Client: The target is an SRPBCC family protein from Catenulispora rubra, possibly a single domain of it: MPTIHLTETTTATPEQFLAGLTDFGPGRQELFGNSSDKYLKVHETGPTSADVTEGSNGIWERLKYDWSDPRHVTMTTIDSNTWGGRSGHTYTLTPQADGTTQLTVDVVREGKNFKGKAVGLLVGSIGKGVLRKALKNTIKAVEARNRPHGDTA

The starting design is a 65-residue minibinder: MTLEELKALREYLFNKMVPILQEPTKYIYTMSDKSFMAHHNRFMELDVIFKKVEKQIAEIEAALQ

Consultant: All structures and binding effects here are computed estimates, untested by experiment.

Client: The first trial changes binder tyrosine 29 to leucine and phenylalanine 50 to valine. I claim it binds better than the starting design, our incumbent. Agree or disagree?

Consultant: Disagree; it is predicted to bind worse, and has no reliable pose. In the binder's loop, Tyr29 hydrogen-bonds to target Asn81, Thr82 and Asn113, which leucine's side chain cannot do. Phe50, in the second helix, rests on target Ile126, and valine is shorter. Either mutation could be responsible.

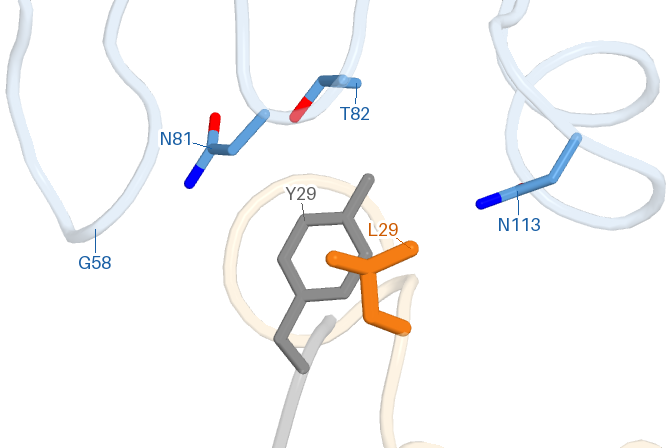
Tyrosine 29 to leucine near target Asn81, Thr82 and Asn113, with the old side chain gray, the new one orange and target residues blue. Here and below, any dashes link polar atoms that lie close in one sampled model; some don't hold up in repeat predictions, and the text doesn't count them.

Client: Label isoleucine 28 to serine with aspartate 47 to threonine: gain, loss or neutral?

Consultant: A predicted loss, with an uncertain pose. Binder Ile28 lies against target Ile59 and Lys115, while Asp47, in the second helix, hydrogen-bonds to target Ser125. Serine offers less nonpolar surface and threonine less reach, but their effects cannot be separated.

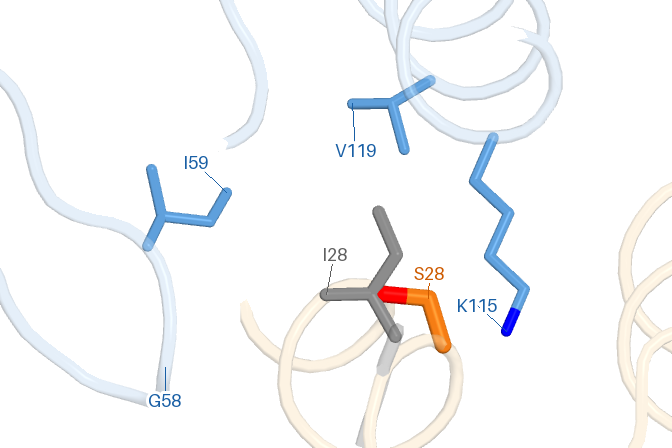
Isoleucine 28 to serine, with target Ile59, Lys115 and Val119.

Client: Which binds more tightly, the incumbent or a variant with leucine 21 to isoleucine and histidine 40 to leucine?

Consultant: Neither; their predicted binding looks equivalent. In the first helix, Ile21 keeps target Leu122 but loses Ile126. In the second, Leu40 only grazes target Ala118, where histidine sits snugly. The thinner packing appears tolerated.

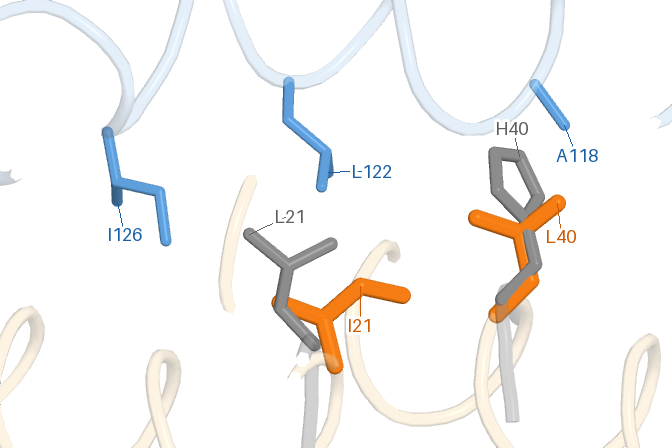
Leucine 21 to isoleucine and histidine 40 to leucine, with target Ala118, Leu122 and Ile126.

Client: What affinity change is expected from leucine 21 to tryptophan with lysine 51 to arginine?

Consultant: A predicted increase, making this the incumbent. Trp21 retains target Leu122 and Ile126 and spreads onto Val119 and Val130. In the second helix, Lys51 only brushes target Ser125, whereas arginine leans on it and hydrogen-bonds to the backbone of target Leu121. Both mutations add contacts, so neither earns sole credit.

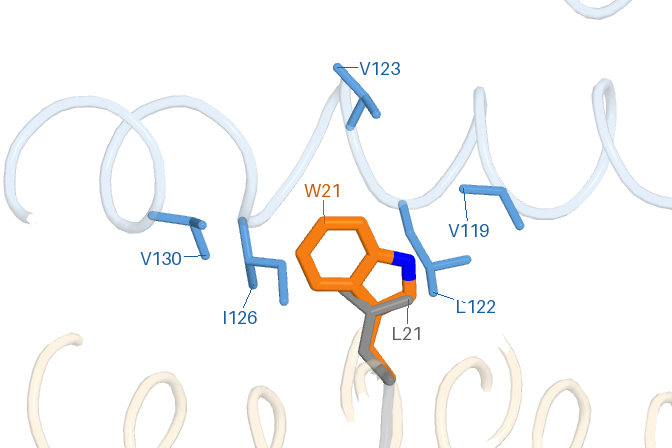
Leucine 21 to tryptophan among target Val119, Leu122, Ile126 and Val130.

Client: Does methionine 31 to tryptophan with phenylalanine 36 to glutamate raise affinity?

Consultant: No, predicted affinity falls sharply, and no dependable pose emerges. Phe36, in the second helix, covers target Lys115, Ala118 and Val119, a largely nonpolar patch where glutamate's charge would plausibly be costly. Loop residue Met31 bonds to target Lys115 through its backbone, which a bulky tryptophan might also disturb.

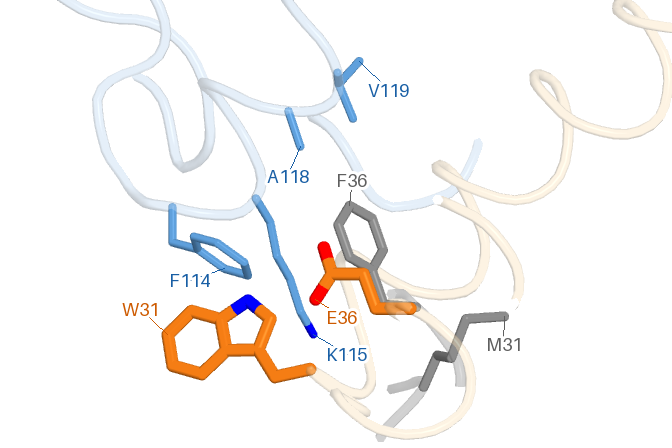
Methionine 31 to tryptophan and phenylalanine 36 to glutamate, overlaid on the incumbent's pose near target Phe114, Lys115, Ala118 and Val119.

Client: My claim is that aspartate 33 to lysine beats the incumbent. Do you agree?

Consultant: I disagree; modelled binding is worse. Asp33, early in the second helix, forms a salt bridge with target Lys115. Lysine brings a like charge and finds no stable partner, and binder Phe36 loses target Val119.

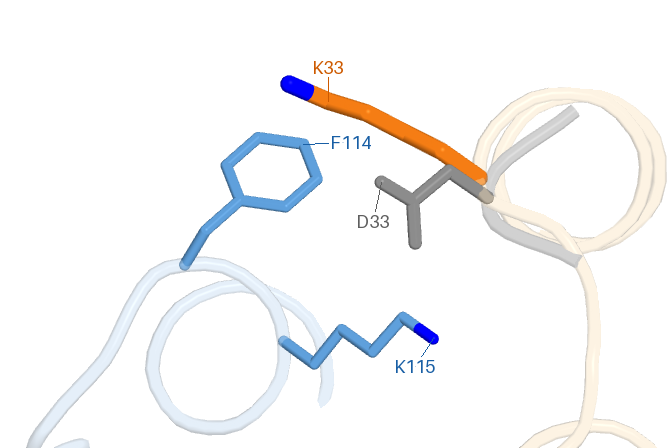
Aspartate 33 to lysine beside target Phe114 and Lys115.

Client: Is phenylalanine 14 to tryptophan a gain, a loss or neutral?

Consultant: A computed loss. From the first helix, Phe14 nestles against target Ile126, Gly129, Val130 and Lys133. Tryptophan misses Lys133 while keeping the rest, suggesting that the larger ring fits this site less well.

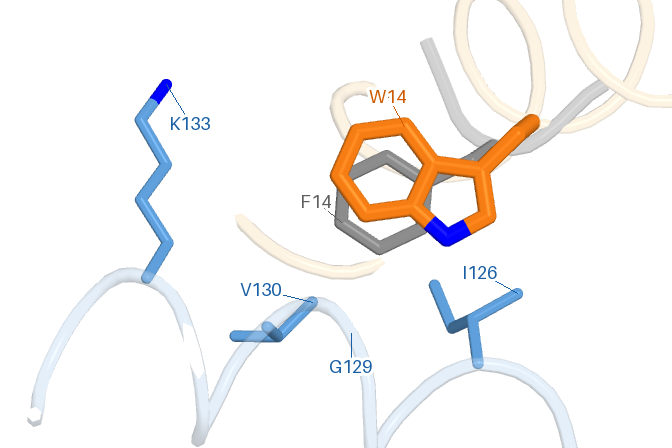
Phenylalanine 14 to tryptophan, with target Ile126, Gly129, Val130 and Lys133.

Client: Compare phenylalanine 43 to tyrosine with the incumbent. Which binds more tightly?

Consultant: They are predicted to be about equal. This second-helix ring stays on target Leu122 and Ile126, and the new hydroxyl bonds to target Ser125. That bond may only repay the cost of taking the hydroxyl out of water.

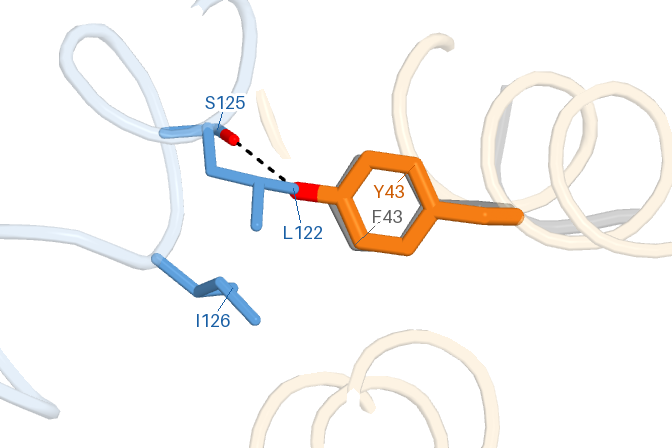
Phenylalanine 43 to tyrosine near target Leu122, Ser125 and Ile126.

Client: What should aspartate 33 to serine do to affinity?

Consultant: A decrease is expected. The salt bridge to target Lys115 disappears, and binder Phe36 and His40 lose target Val119 and Ala118, respectively. Since neutral serine and positive lysine both fall short, the missing acid probably matters beyond any repulsion.

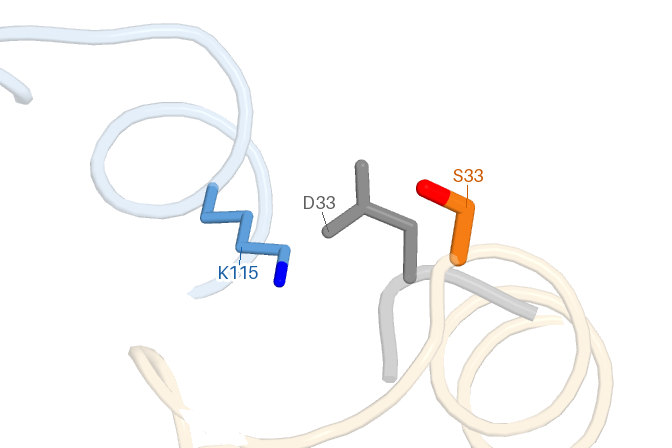
Aspartate 33 to serine beside target Lys115.

Client: Is phenylalanine 50 to glutamate a gain-of-affinity mutation?

Consultant: No, it reduces predicted affinity. Glutamate holds no lasting contact where the ring covers target Ile126, and neighboring binder Arg51 slips off target Ser125. A charged group is probably a poor partner for that hydrocarbon surface.

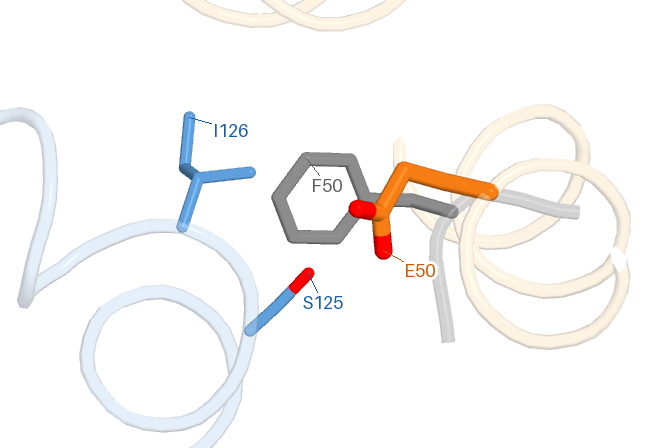
Phenylalanine 50 to glutamate near target Ser125 and Ile126.

Client: Suppose I say tyrosine 29 to serine with phenylalanine 50 to glutamine binds better. Agree?

Consultant: No, the prediction is weaker binding. Ser29 hydrogen-bonds to target Asn81 but no longer to Thr82 or Asn113, and Gln50 scarcely meets target Ile126. Binder Ile28 also shifts from target Ile59 to Thr82. Both rings may matter, though this trial isolates neither.

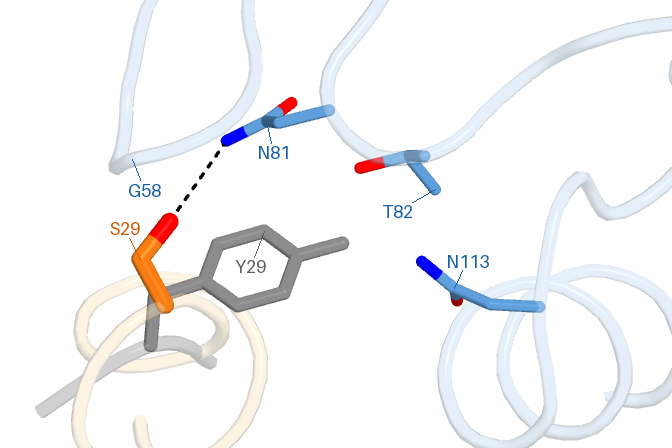
Tyrosine 29 to serine, with target Asn81, Thr82 and Asn113.

Client: How would you label methionine 31 to serine?

Consultant: Neutral, by prediction. The backbone hydrogen bond to target Lys115 fades to a faint touch, so neither that bond nor the methionine side chain seems essential.

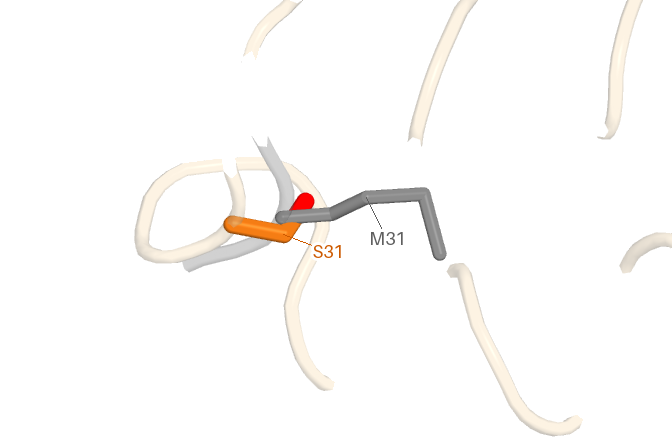
Methionine 31 to serine, with no target residue near enough to draw.

Client: Which binds more tightly, the incumbent or proline 24 to valine with histidine 40 to phenylalanine?

Consultant: The variant is predicted to, and it becomes the incumbent. Phe40 extends histidine's contact with target Ala118 to Leu121 and Leu122, a good match for a nonpolar ring. In the first helix, Val24 skims target Val119 and Leu122, where proline has no steady contact. Binder Trp21 also gains target Val123 and Gly127, while Met31 loses its backbone bond. Replacing proline may help the helix, so either mutation could contribute.

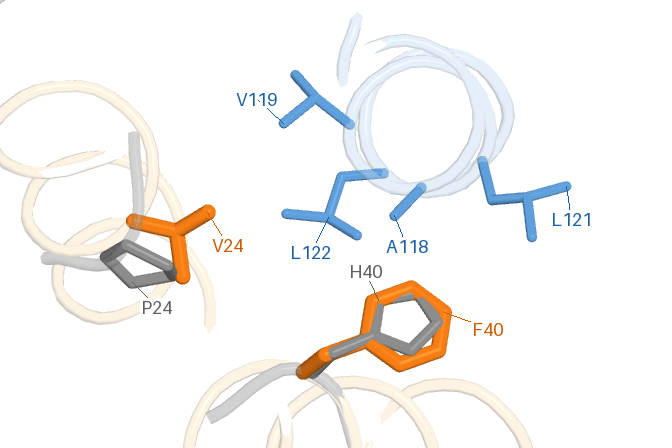
Proline 24 to valine and histidine 40 to phenylalanine, with target Ala118, Val119, Leu121 and Leu122.

Client: What affinity change do you expect from phenylalanine 43 to isoleucine with aspartate 47 to histidine?

Consultant: None to speak of in the predictions. Ile43 keeps target Leu122 but gives up Ser125 and Ile126. His47 preserves the hydrogen bond to target Ser125 and adds packing there and on Leu122. Binder Phe50 leaves target Ile126 while Phe36 regains target Val119, so gains and losses may cancel.

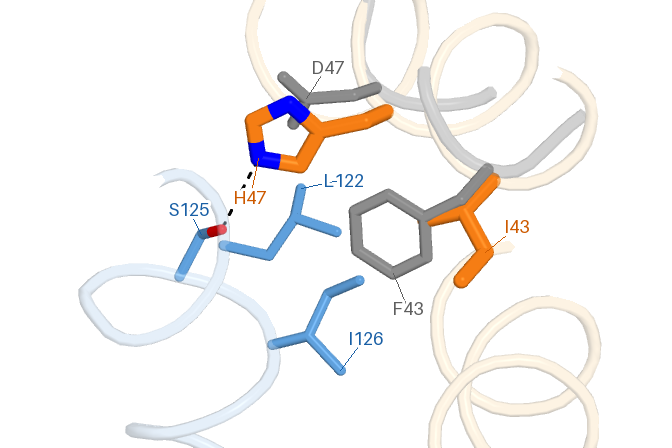
Phenylalanine 43 to isoleucine and aspartate 47 to histidine, with target Leu122, Ser125 and Ile126.

Client: Does lysine 26 to methionine with arginine 51 to glutamate improve affinity?

Consultant: No, computed affinity drops. Met26, at the end of the first helix, keeps the backbone hydrogen bond to target Asn57 and adds packing against it. Glu51 brushes target Ser125, where arginine brushes Gly124 too, and binder Trp21 loses target Gly127. These small shifts do not clearly explain the drop.

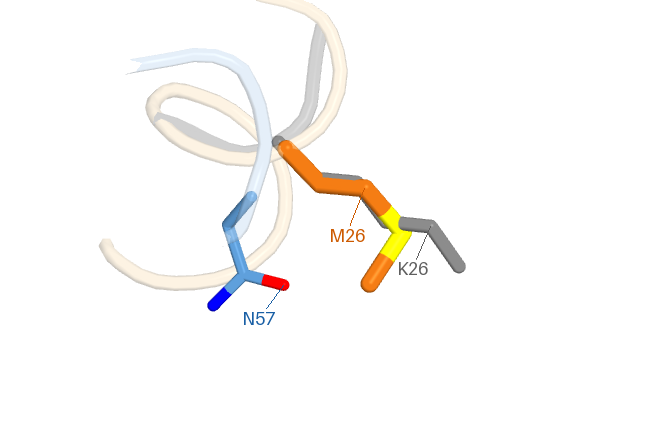
Lysine 26 to methionine beside target Asn57.

Client: I propose that arginine 51 to asparagine makes a better binder. Agree or disagree?

Consultant: Disagree; it is expected to bind worse. Arginine only lightly touches target Gly124 and Ser125, but asparagine keeps no steady contact. Together with the glutamate variant, this suggests that arginine's reach or positive charge helps.

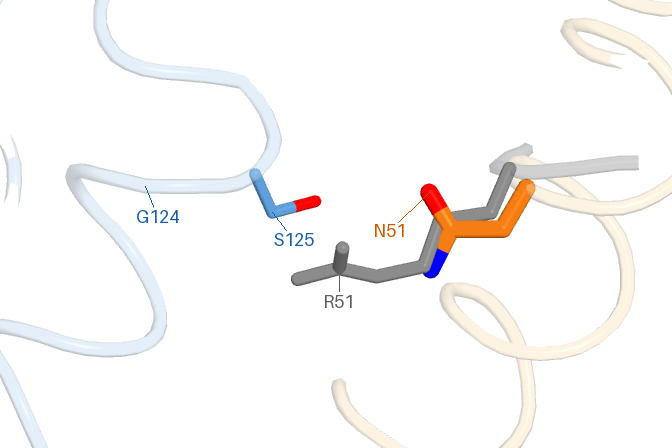
Arginine 51 to asparagine near target Gly124 and Ser125.

Client: Gain, loss or neutral for tryptophan 21 to leucine?

Consultant: A predicted gain, giving a new incumbent. The restored leucine keeps target Leu122 and Ile126 while giving up Val123, Gly127 and Val130. Binder Val18 now reaches target Ile126, and Phe36 recovers target Val119. The smaller side chain may let its neighbors settle better. Arg51 may therefore account for the earlier paired gain, although positions 24 and 40 have since changed.

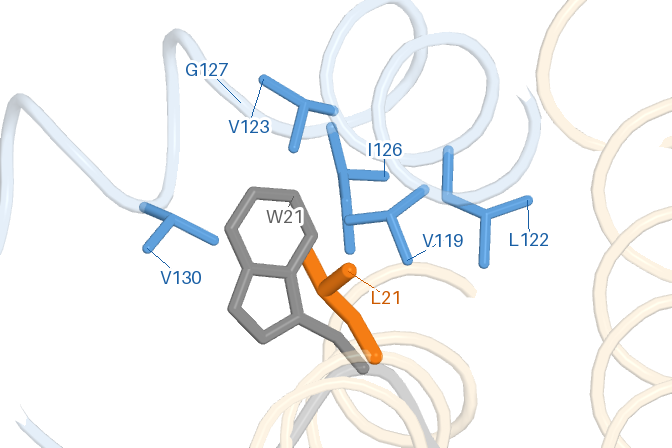
Tryptophan 21 to leucine, with target Leu122, Val123, Ile126 and Val130.

Client: Between the incumbent and methionine 31 to glutamate with isoleucine 49 to valine, which binds more tightly?

Consultant: The incumbent, according to the predictions. Glu31 loses methionine's faint touch on target Lys115, and position 49, in the second helix, has no steady target contact either way. Among other shifts, binder Tyr29 loses its bond to target Asn113 and Val18 leaves target Ile126. The effect may be indirect, and its source is unclear.

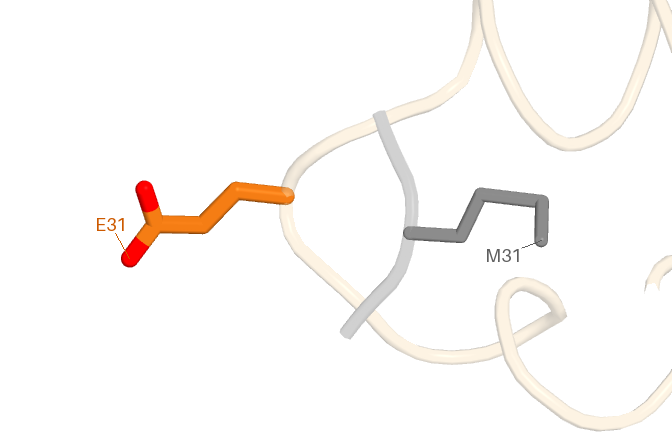
Methionine 31 to glutamate, with the incumbent overlaid on the variant's pose and no target residue close enough to show.

Client: Which design is best overall?

Consultant: The one carrying proline 24 to valine, histidine 40 to phenylalanine and lysine 51 to arginine, with Leu21 restored. Its modelled interface is confident, and it is predicted to bind far better than the start: MTLEELKALREYLFNKMVPILQEVTKYIYTMSDKSFMAHFNRFMELDVIFRKVEKQIAEIEAALQ

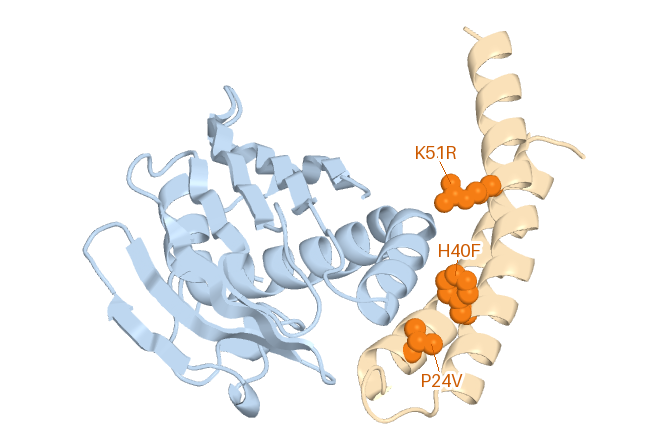
The final complex, with the target pale blue, the binder pale orange and side chains that differ from the start as orange spheres.

Client: What does this target want from a binder?

Consultant: The predictions favor nonpolar cover along the target's helical surface from Phe114 to Lys133. Binder Phe14, Leu21 and Phe50 gather around target Ile126, while Phe36 and Phe40 cover the region of target Ala118. Position 43 tolerates phenylalanine or tyrosine, and Val24 is favored together with Phe40.

Around that core, they favor an acid at binder position 33 for target Lys115, a hydrogen-bonding side chain at 47, and arginine at 51 near target Ser125. On evidence from paired mutations only, the binder's loop does best keeping Ile28 against target Ile59 and Tyr29 bonded to target Asn81, Thr82 and Asn113.

They disfavor removing the acid at 33, shortening Arg51, and putting glutamate at 50 or, probably, 36. Extra bulk is no guarantee either: tryptophan at 14 or 21 is predicted to bind less well than the smaller original residue.